The target was an Rrf2 family transcriptional regulator from Treponema.

Target sequence: MKVSSKFTVAVHTLLCIHRFGGERKVTSDFIAGSTGVNPVIIRRTLLSLKAAGLVKVAAGTGGAEIIAKPSSFTLFDIYKASGSLEENVFGFHEQPNPACPVGGNIHRILDSHLADAQKAFEKSLATVKFSELVKELEVAEKQKN

Starting minibinder sequence: MSPEEMEELKLKATKFIAEKAHSGKPLTMEDVEIALELLMKFKKLFKKHPEIKDEFEFLRDVWLDMIKEEADNGDKEMEKAYKYVKKALYSKN

Folding the sequences together gives this model.
Amino acid sequence: MKVSSKFTVAVHTLLCIHRFGGERKVTSDFIAGSTGVNPVIIRRTLLSLKAAGLVKVAAGTGGAEIIAKPSSFTLFDIYKASGSLEENVFGFHEQPNPACPVGGNIHRILDSHLADAQKAFEKSLATVKFSELVKELEVAEKQKN
Amino acid sequence: MSPEEMEELKLKATKFIAEKAHSGKPLTMEDVEIALELLMKFKKLFKKHPEIKDEFEFLRDVWLDMIKEEADNGDKEMEKAYKYVKKALYSKN
């Protein structure tokens, strides 16, 4: 399973809403133009962010506004909101053969190491606030000139 | 309906649909019936609370997109569901 596309689309979506929300209605079509991702996927992304309490949907064309303060949530909060709450970074094959000495023991040997790696992944994302990305975008825009 | 009950309905509908969007499992007719009940209750609030129309329309459109995706992938039950859910949720009455 790939973490990056749903997560990075969610981050990109939030940055569009923050960057352009004071200038225009930030619709799923507008975000789709920036991300290069189908508007249907953007609407699903907005639903997930809404369910997590990060955005609200403005008037009937699906425009969005951030309602959580950018300093109050992290990349890990966005990761969870993007619909990955029940998924780990590492997938596990579903039916190792329990009659095989390797297949019968693979979970016992590997599970704690994957859990530790998962915790490190989650901690890394939790150290980055959305407000830090907002600031980095502002710097990047100024350096382009 | 109280302001608190209205917010609970909105949240319940939002979370149910979001959970189905991320489950990775095909939609069932039970899912369709639950979501339709929630969205119809949401729709009935328009008379007294026209300010919620935008939120209803957003949820309606996401839900119909999800049903249509499965219908387009060959699920004949979802093809029929799409038509009747769309008719029910777009009706003004």

All structures and binding effects described here were computed, and confirming them would require experiments.

The first trial combined p.Ile17Leu and p.Glu69Lys. Ile17, in the binder's first helix, rested against target Leu47, and Glu69, in its third helix, formed a salt bridge with target Arg44. Predicted binding was much weaker than for the starting design, and no reliable complex was obtained. Placing lysine opposite arginine probably turned attraction into repulsion, although this trial did not separate the two mutations.

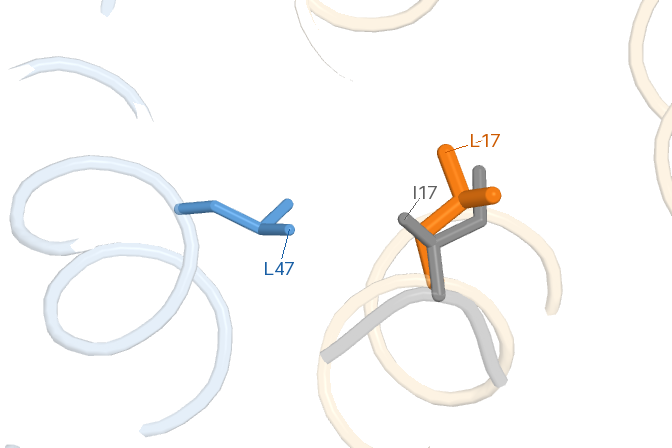
The p.Ile17Leu site beside target Leu47, with the old side chain in gray, the new one in orange and the target in blue. Here and below, any dashes link polar atoms that lie close in one sampled model; a bond that most other predictions lack is treated as absent in the text.

In the second trial, p.Thr14Tyr replaced a first-helix threonine that touched target Lys50 and Ala51. The modelled interaction got far weaker, and the binder could not be placed with confidence. The aromatic ring may have been too large to sit against the target helix.

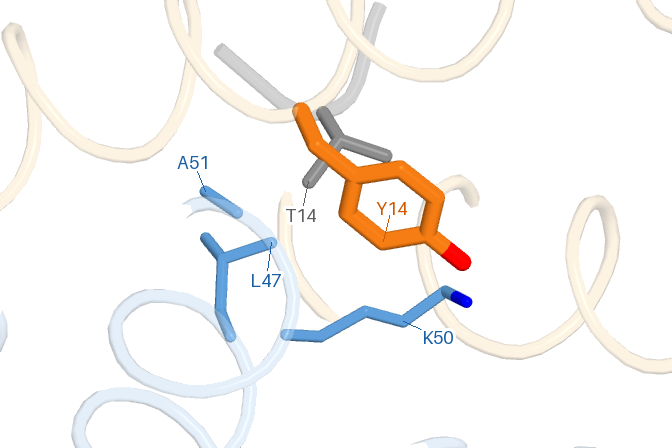
Mutation p.Thr14Tyr with target Leu47, Lys50 and Ala51.

The third trial, p.Asp65Ile, altered a third-helix aspartate that contacted target Val40 and paired with target Arg43. Predicted affinity was much lower, with no dependable binding geometry. Isoleucine cannot form a salt bridge, and its hydrophobic surface apparently did not compensate.

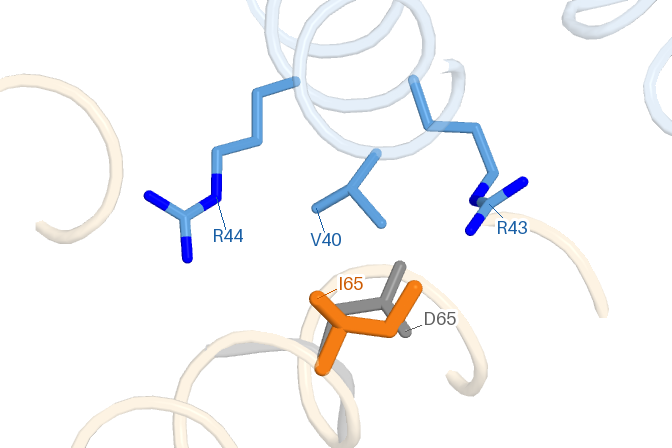
Mutation p.Asp65Ile, superimposed on the parent pose, with target Val40, Arg43 and Arg44.

The fourth trial introduced p.Asp54Pro and p.Phe58Tyr into the third helix. Binder Asp54 lay along the target loop from Ala58 to Gly60 and hydrogen-bonded to the Gly60 backbone, while binder Phe58 contacted target Leu46, Leu47, Lys50 and Val57. Predicted binding was greatly reduced, and the arrangement of the complex was uncertain. Proline may have disturbed the helix and its loop contact, or the tyrosine hydroxyl may have suited the largely nonpolar patch poorly.

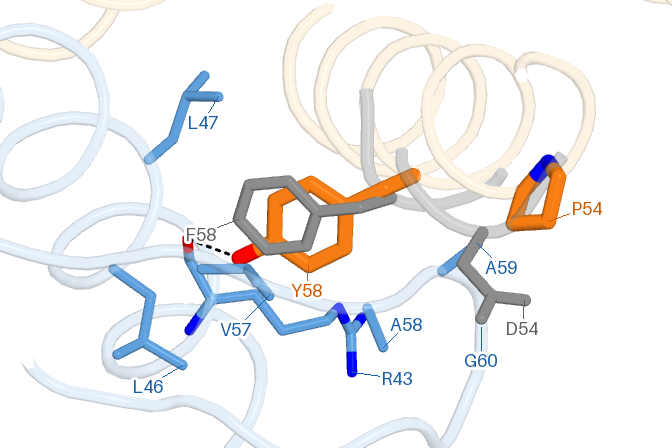
Mutations p.Asp54Pro and p.Phe58Tyr with target Arg43, Leu46, Leu47 and Val57 to Gly60.

The fifth trial tested p.Glu69Tyr at the binder glutamate paired with target Arg44. This mutation was expected to reduce affinity sharply. No trustworthy complex emerged, suggesting that an aromatic ring could not stand in for the negative charge.

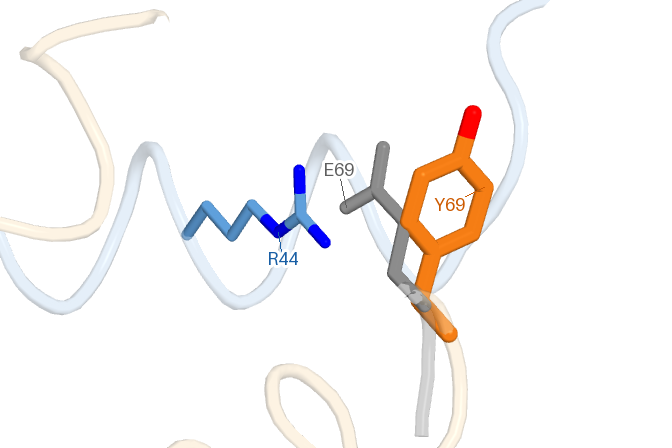
Mutation p.Glu69Tyr with target Arg44.

In the sixth trial, p.Phe58Arg changed the ring lying against target Leu46, Leu47, Lys50 and Val57, and p.Glu69Ile changed the partner of target Arg44. Predicted binding was far weaker, and new contacts could not be assigned. Either a positive charge on the hydrophobic patch or the missing salt bridge could have been responsible.

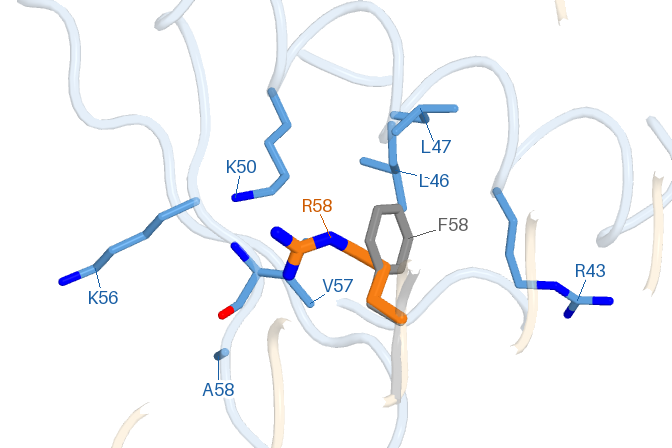
Mutation p.Phe58Arg, superimposed on the parent pose, with target residues including Leu46, Leu47, Lys50 and Val57.

The seventh trial, p.Val62Met, lengthened a third-helix side chain that touched target Arg43 and Leu47. The result was much lower predicted affinity, without a well-defined binding mode. The space between the helices probably accommodated compact valine more easily than methionine.

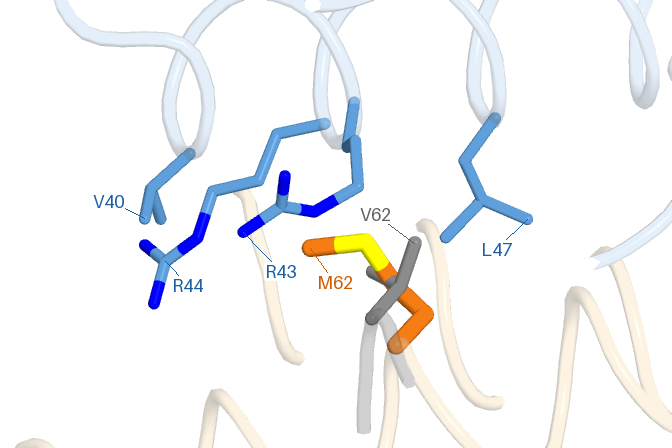
Mutation p.Val62Met with target Val40, Arg43, Arg44 and Leu47.

The eighth trial paired p.Thr14Trp with p.Phe58Met. The threonine had contacted target Lys50 and Ala51, and the phenylalanine had covered the patch around target Leu47. The modelled interaction got much weaker, leaving the binder's position unresolved. Crowding by tryptophan would agree with the second trial, although losing the phenyl ring may also have mattered.

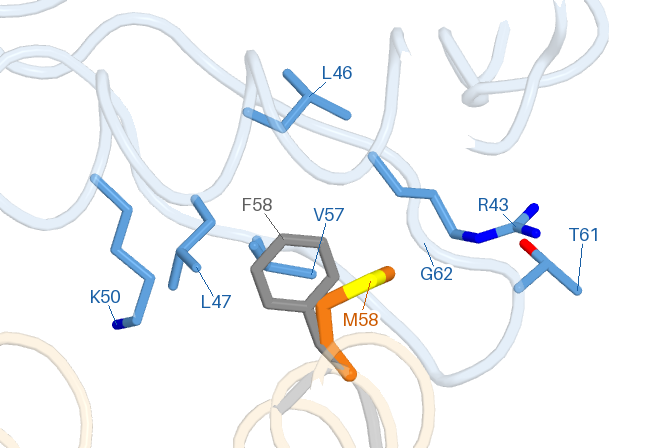
Mutation p.Phe58Met, superimposed on the parent pose, with target residues including Leu46, Leu47, Lys50 and Val57.

The ninth trial, still based on the starting design, combined p.His22Asn and p.Asp75Asn. Binder His22, in the first helix, hydrogen-bonded to target Ser48 and touched target Gly83, whereas binder Asp75 lay in a loop without persistent target contact. Predicted binding was improved, and this variant became the parent sequence. Asn22 kept both of the histidine's contacts and Asn75 gained none, so the contacts neither explained the improvement nor showed which mutation caused it.

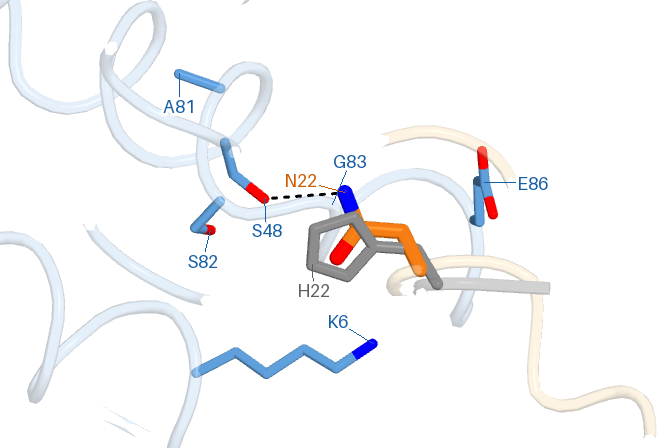
Mutation p.His22Asn with target residues including Lys6, Ser48, Gly83 and Glu86.

In the tenth trial, p.Asp65Glu extended the acidic side chain that met target Val40 and Arg43. Predicted affinity was higher, and the mutation was carried forward. Binder Glu65 retained the salt bridge and lay against target Arg43 instead of Val40, while binder Asp54 lost contact with target Ala59. The extra methylene group may have let the carboxylate approach the arginine at a better angle.

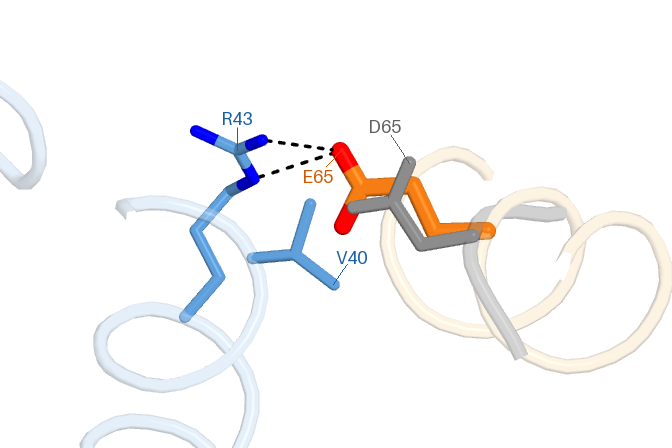
Mutation p.Asp65Glu with target Val40 and Arg43.

The eleventh trial, p.Phe58Val, shortened the residue spanning target Leu46, Leu47, Lys50 and Val57. Relative to the updated parent sequence, predicted binding was greatly reduced, and no credible complex was found. Valine, though hydrophobic, was probably too small to cover this surface, and it is also less favorable in a helix.

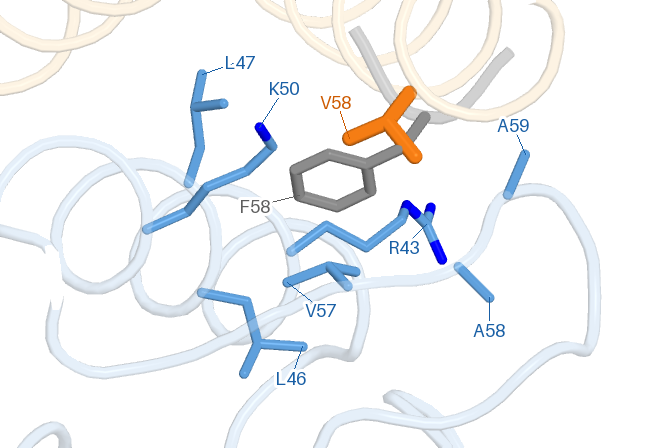
Mutation p.Phe58Val with target residues including Leu46, Leu47, Lys50 and Val57.

The twelfth trial joined p.Lys15Met to p.Glu69Asn. Binder Lys15, in the first helix, only grazed target Ala51, while binder Glu69 paired with target Arg44. Together the mutations were expected to reduce affinity substantially. Met15 made no lasting target contact, and Asn69 merely brushed the arginine. Loss of the salt bridge was the likelier cause, consistent with the earlier replacements of Glu69.

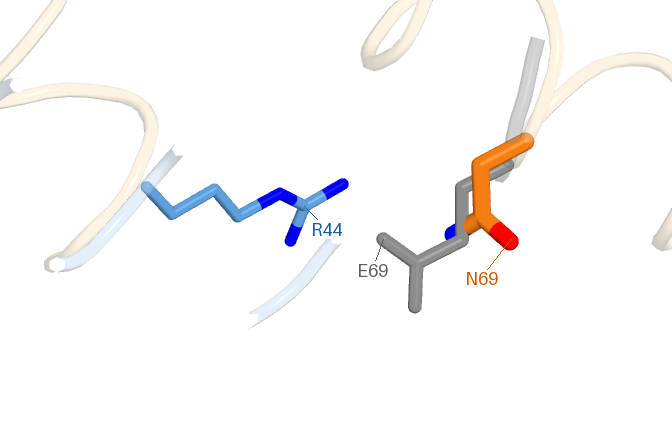
Mutation p.Glu69Asn with target Arg44.

The thirteenth trial introduced p.Ala18Lys and p.Glu55Asp. On the binder, first-helix Ala18 sat against target Leu47, and third-helix Glu55 lay alongside target Lys50 and formed a salt bridge with it. Predicted binding was much weaker, and the interface could not be modelled reliably. A long, charged lysine may have fitted poorly beside the leucine, but the shorter acid could not be excluded as a cause from this trial alone.

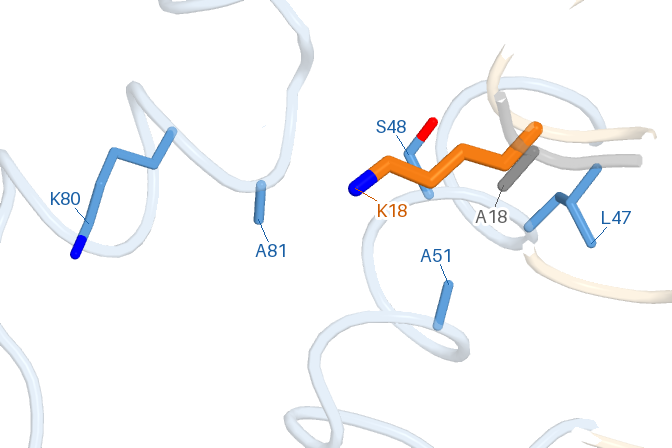
Mutation p.Ala18Lys with target residues including Leu47, Ser48 and Ala51.

In the fourteenth trial, p.Asn22Asp added a charge to the binder residue that hydrogen-bonded to target Ser48 and touched target Gly83. The modelled interaction got far weaker. Both contacts nevertheless persisted, while target Lys50 gained a hydrogen bond with binder Thr14 and lost contact with binder Phe58. These shifts did not readily explain so large an effect, though repulsion from nearby target Glu86 was one possibility.

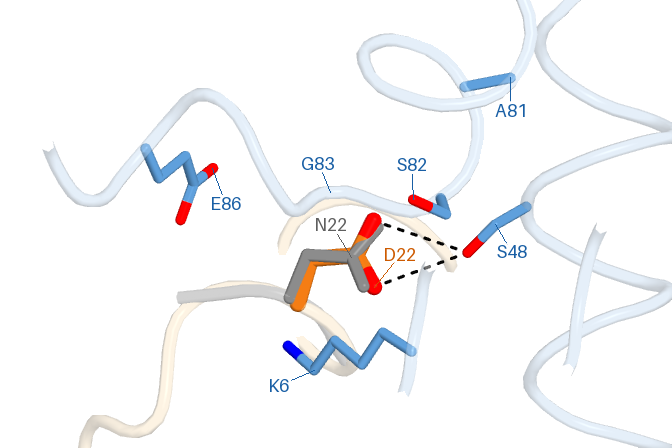
Mutation p.Asn22Asp with target residues including Lys6, Ser48, Gly83 and Glu86.

The fifteenth trial combined p.Glu57Lys and p.Phe58Tyr in the third helix. The glutamate had made marginal contact with target Ala59, and the phenylalanine had covered target Leu46, Leu47, Lys50 and Val57. Predicted affinity was lower. Binder Tyr58 hydrogen-bonded to the backbone of target Arg43 and touched target Arg43, Leu47, Val57 and Ala59, but no longer Leu46 or Lys50. The binder's first helix gained contacts with target Lys6, Arg44 and Leu47, while binder Asp54 left target Ala58. Satisfying the hydroxyl may have displaced the ring, although the charge reversal could also have contributed.

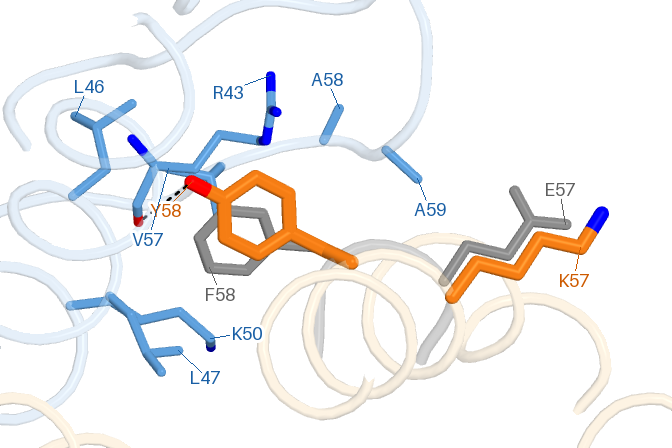
Mutations p.Glu57Lys and p.Phe58Tyr with target Arg43, Leu46, Leu47, Lys50 and Val57 to Ala59.

The sixteenth trial applied p.Lys15Arg to the residue skimming target Ala51 and p.Glu65Lys to the salt-bridge partner of target Arg43. Predicted binding was sharply reduced, with no convincing placement of the binder. Repulsion between the new lysine and target Arg43 seemed a more plausible cause than the conservative exchange at binder position 15.

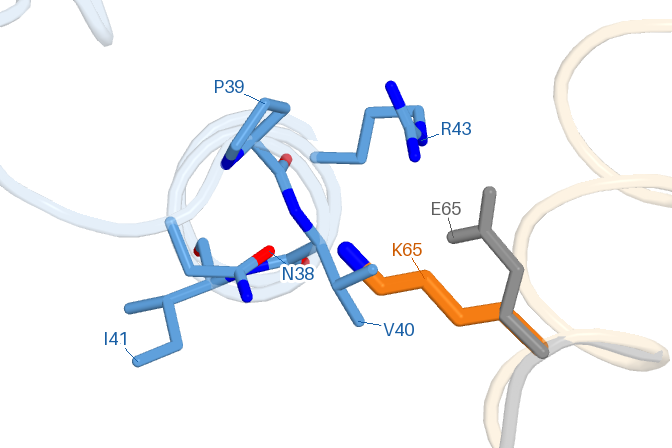
Mutation p.Glu65Lys, superimposed on the parent pose, with target Asn38 to Ile41 and Arg43.

The seventeenth trial, p.Ala18Leu, enlarged the small side chain facing target Leu47. Predicted affinity was far lower. Binder Leu18 reached target Leu47 and Ser48, and contacts appeared elsewhere, but binder Thr14 lost target Lys50 and Ala51, and binder Ile17 lost target Leu47. The added bulk probably levered part of the first helix away from the target.

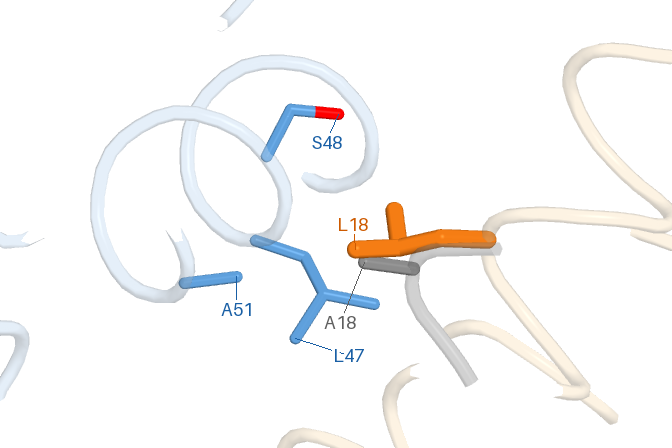
Mutation p.Ala18Leu with target Leu47, Ser48 and Ala51.

The eighteenth trial paired p.Ile17Leu with p.Glu55Asp. The isoleucine had touched target Leu47, and the glutamate had lain against target Lys50 in a salt bridge. Predicted binding was stronger, and both mutations were retained. Binder Leu17 still met target Leu47, and binder Asp55 kept the salt bridge without the accompanying packing, so the contacts gave no clear reason for the gain. Because both mutations were tolerated here, p.Glu69Lys and p.Ala18Lys were the probable liabilities in the first and thirteenth trials, respectively.

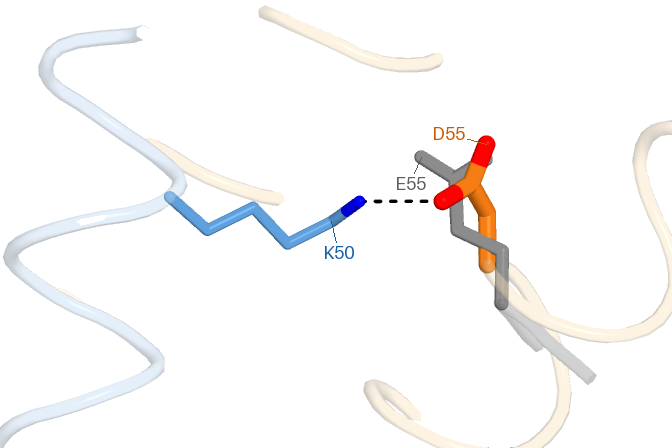
Mutation p.Glu55Asp with target Lys50.

The best design overall carried p.Ile17Leu, p.His22Asn, p.Glu55Asp, p.Asp65Glu and p.Asp75Asn. Its predicted binding was much stronger than that of the starting design, and its interface was modelled with confidence.

Final sequence: MSPEEMEELKLKATKFLAEKANSGKPLTMEDVEIALELLMKFKKLFKKHPEIKDDFEFLRDVWLEMIKEEADNGNKEMEKAYKYVKKALYSKN

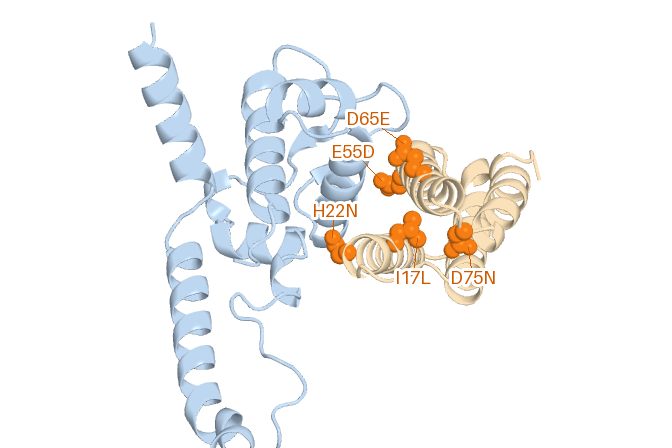
The final complex, with the target in pale blue, the binder in pale orange and side chains that differ from the start as orange spheres.

Taken together, the predictions favored a closely fitted hydrophobic center around target Leu47, formed by binder Leu17, Ala18, Phe58 and Val62. Around it they favored acidic partners for the target's basic residues: binder Asp55 for Lys50, Glu65 for Arg43 and Glu69 for Arg44. A neutral hydrogen-bonding side chain at binder position 22 suited target Ser48, while binder Thr14 met target Lys50 and Ala51, and binder Asp54 met target Ala58. The predictions argued against larger side chains at binder positions 14, 18 and 62, a negative charge at 22, replacement of Phe58, and removal or reversal of the charge at 65 or 69.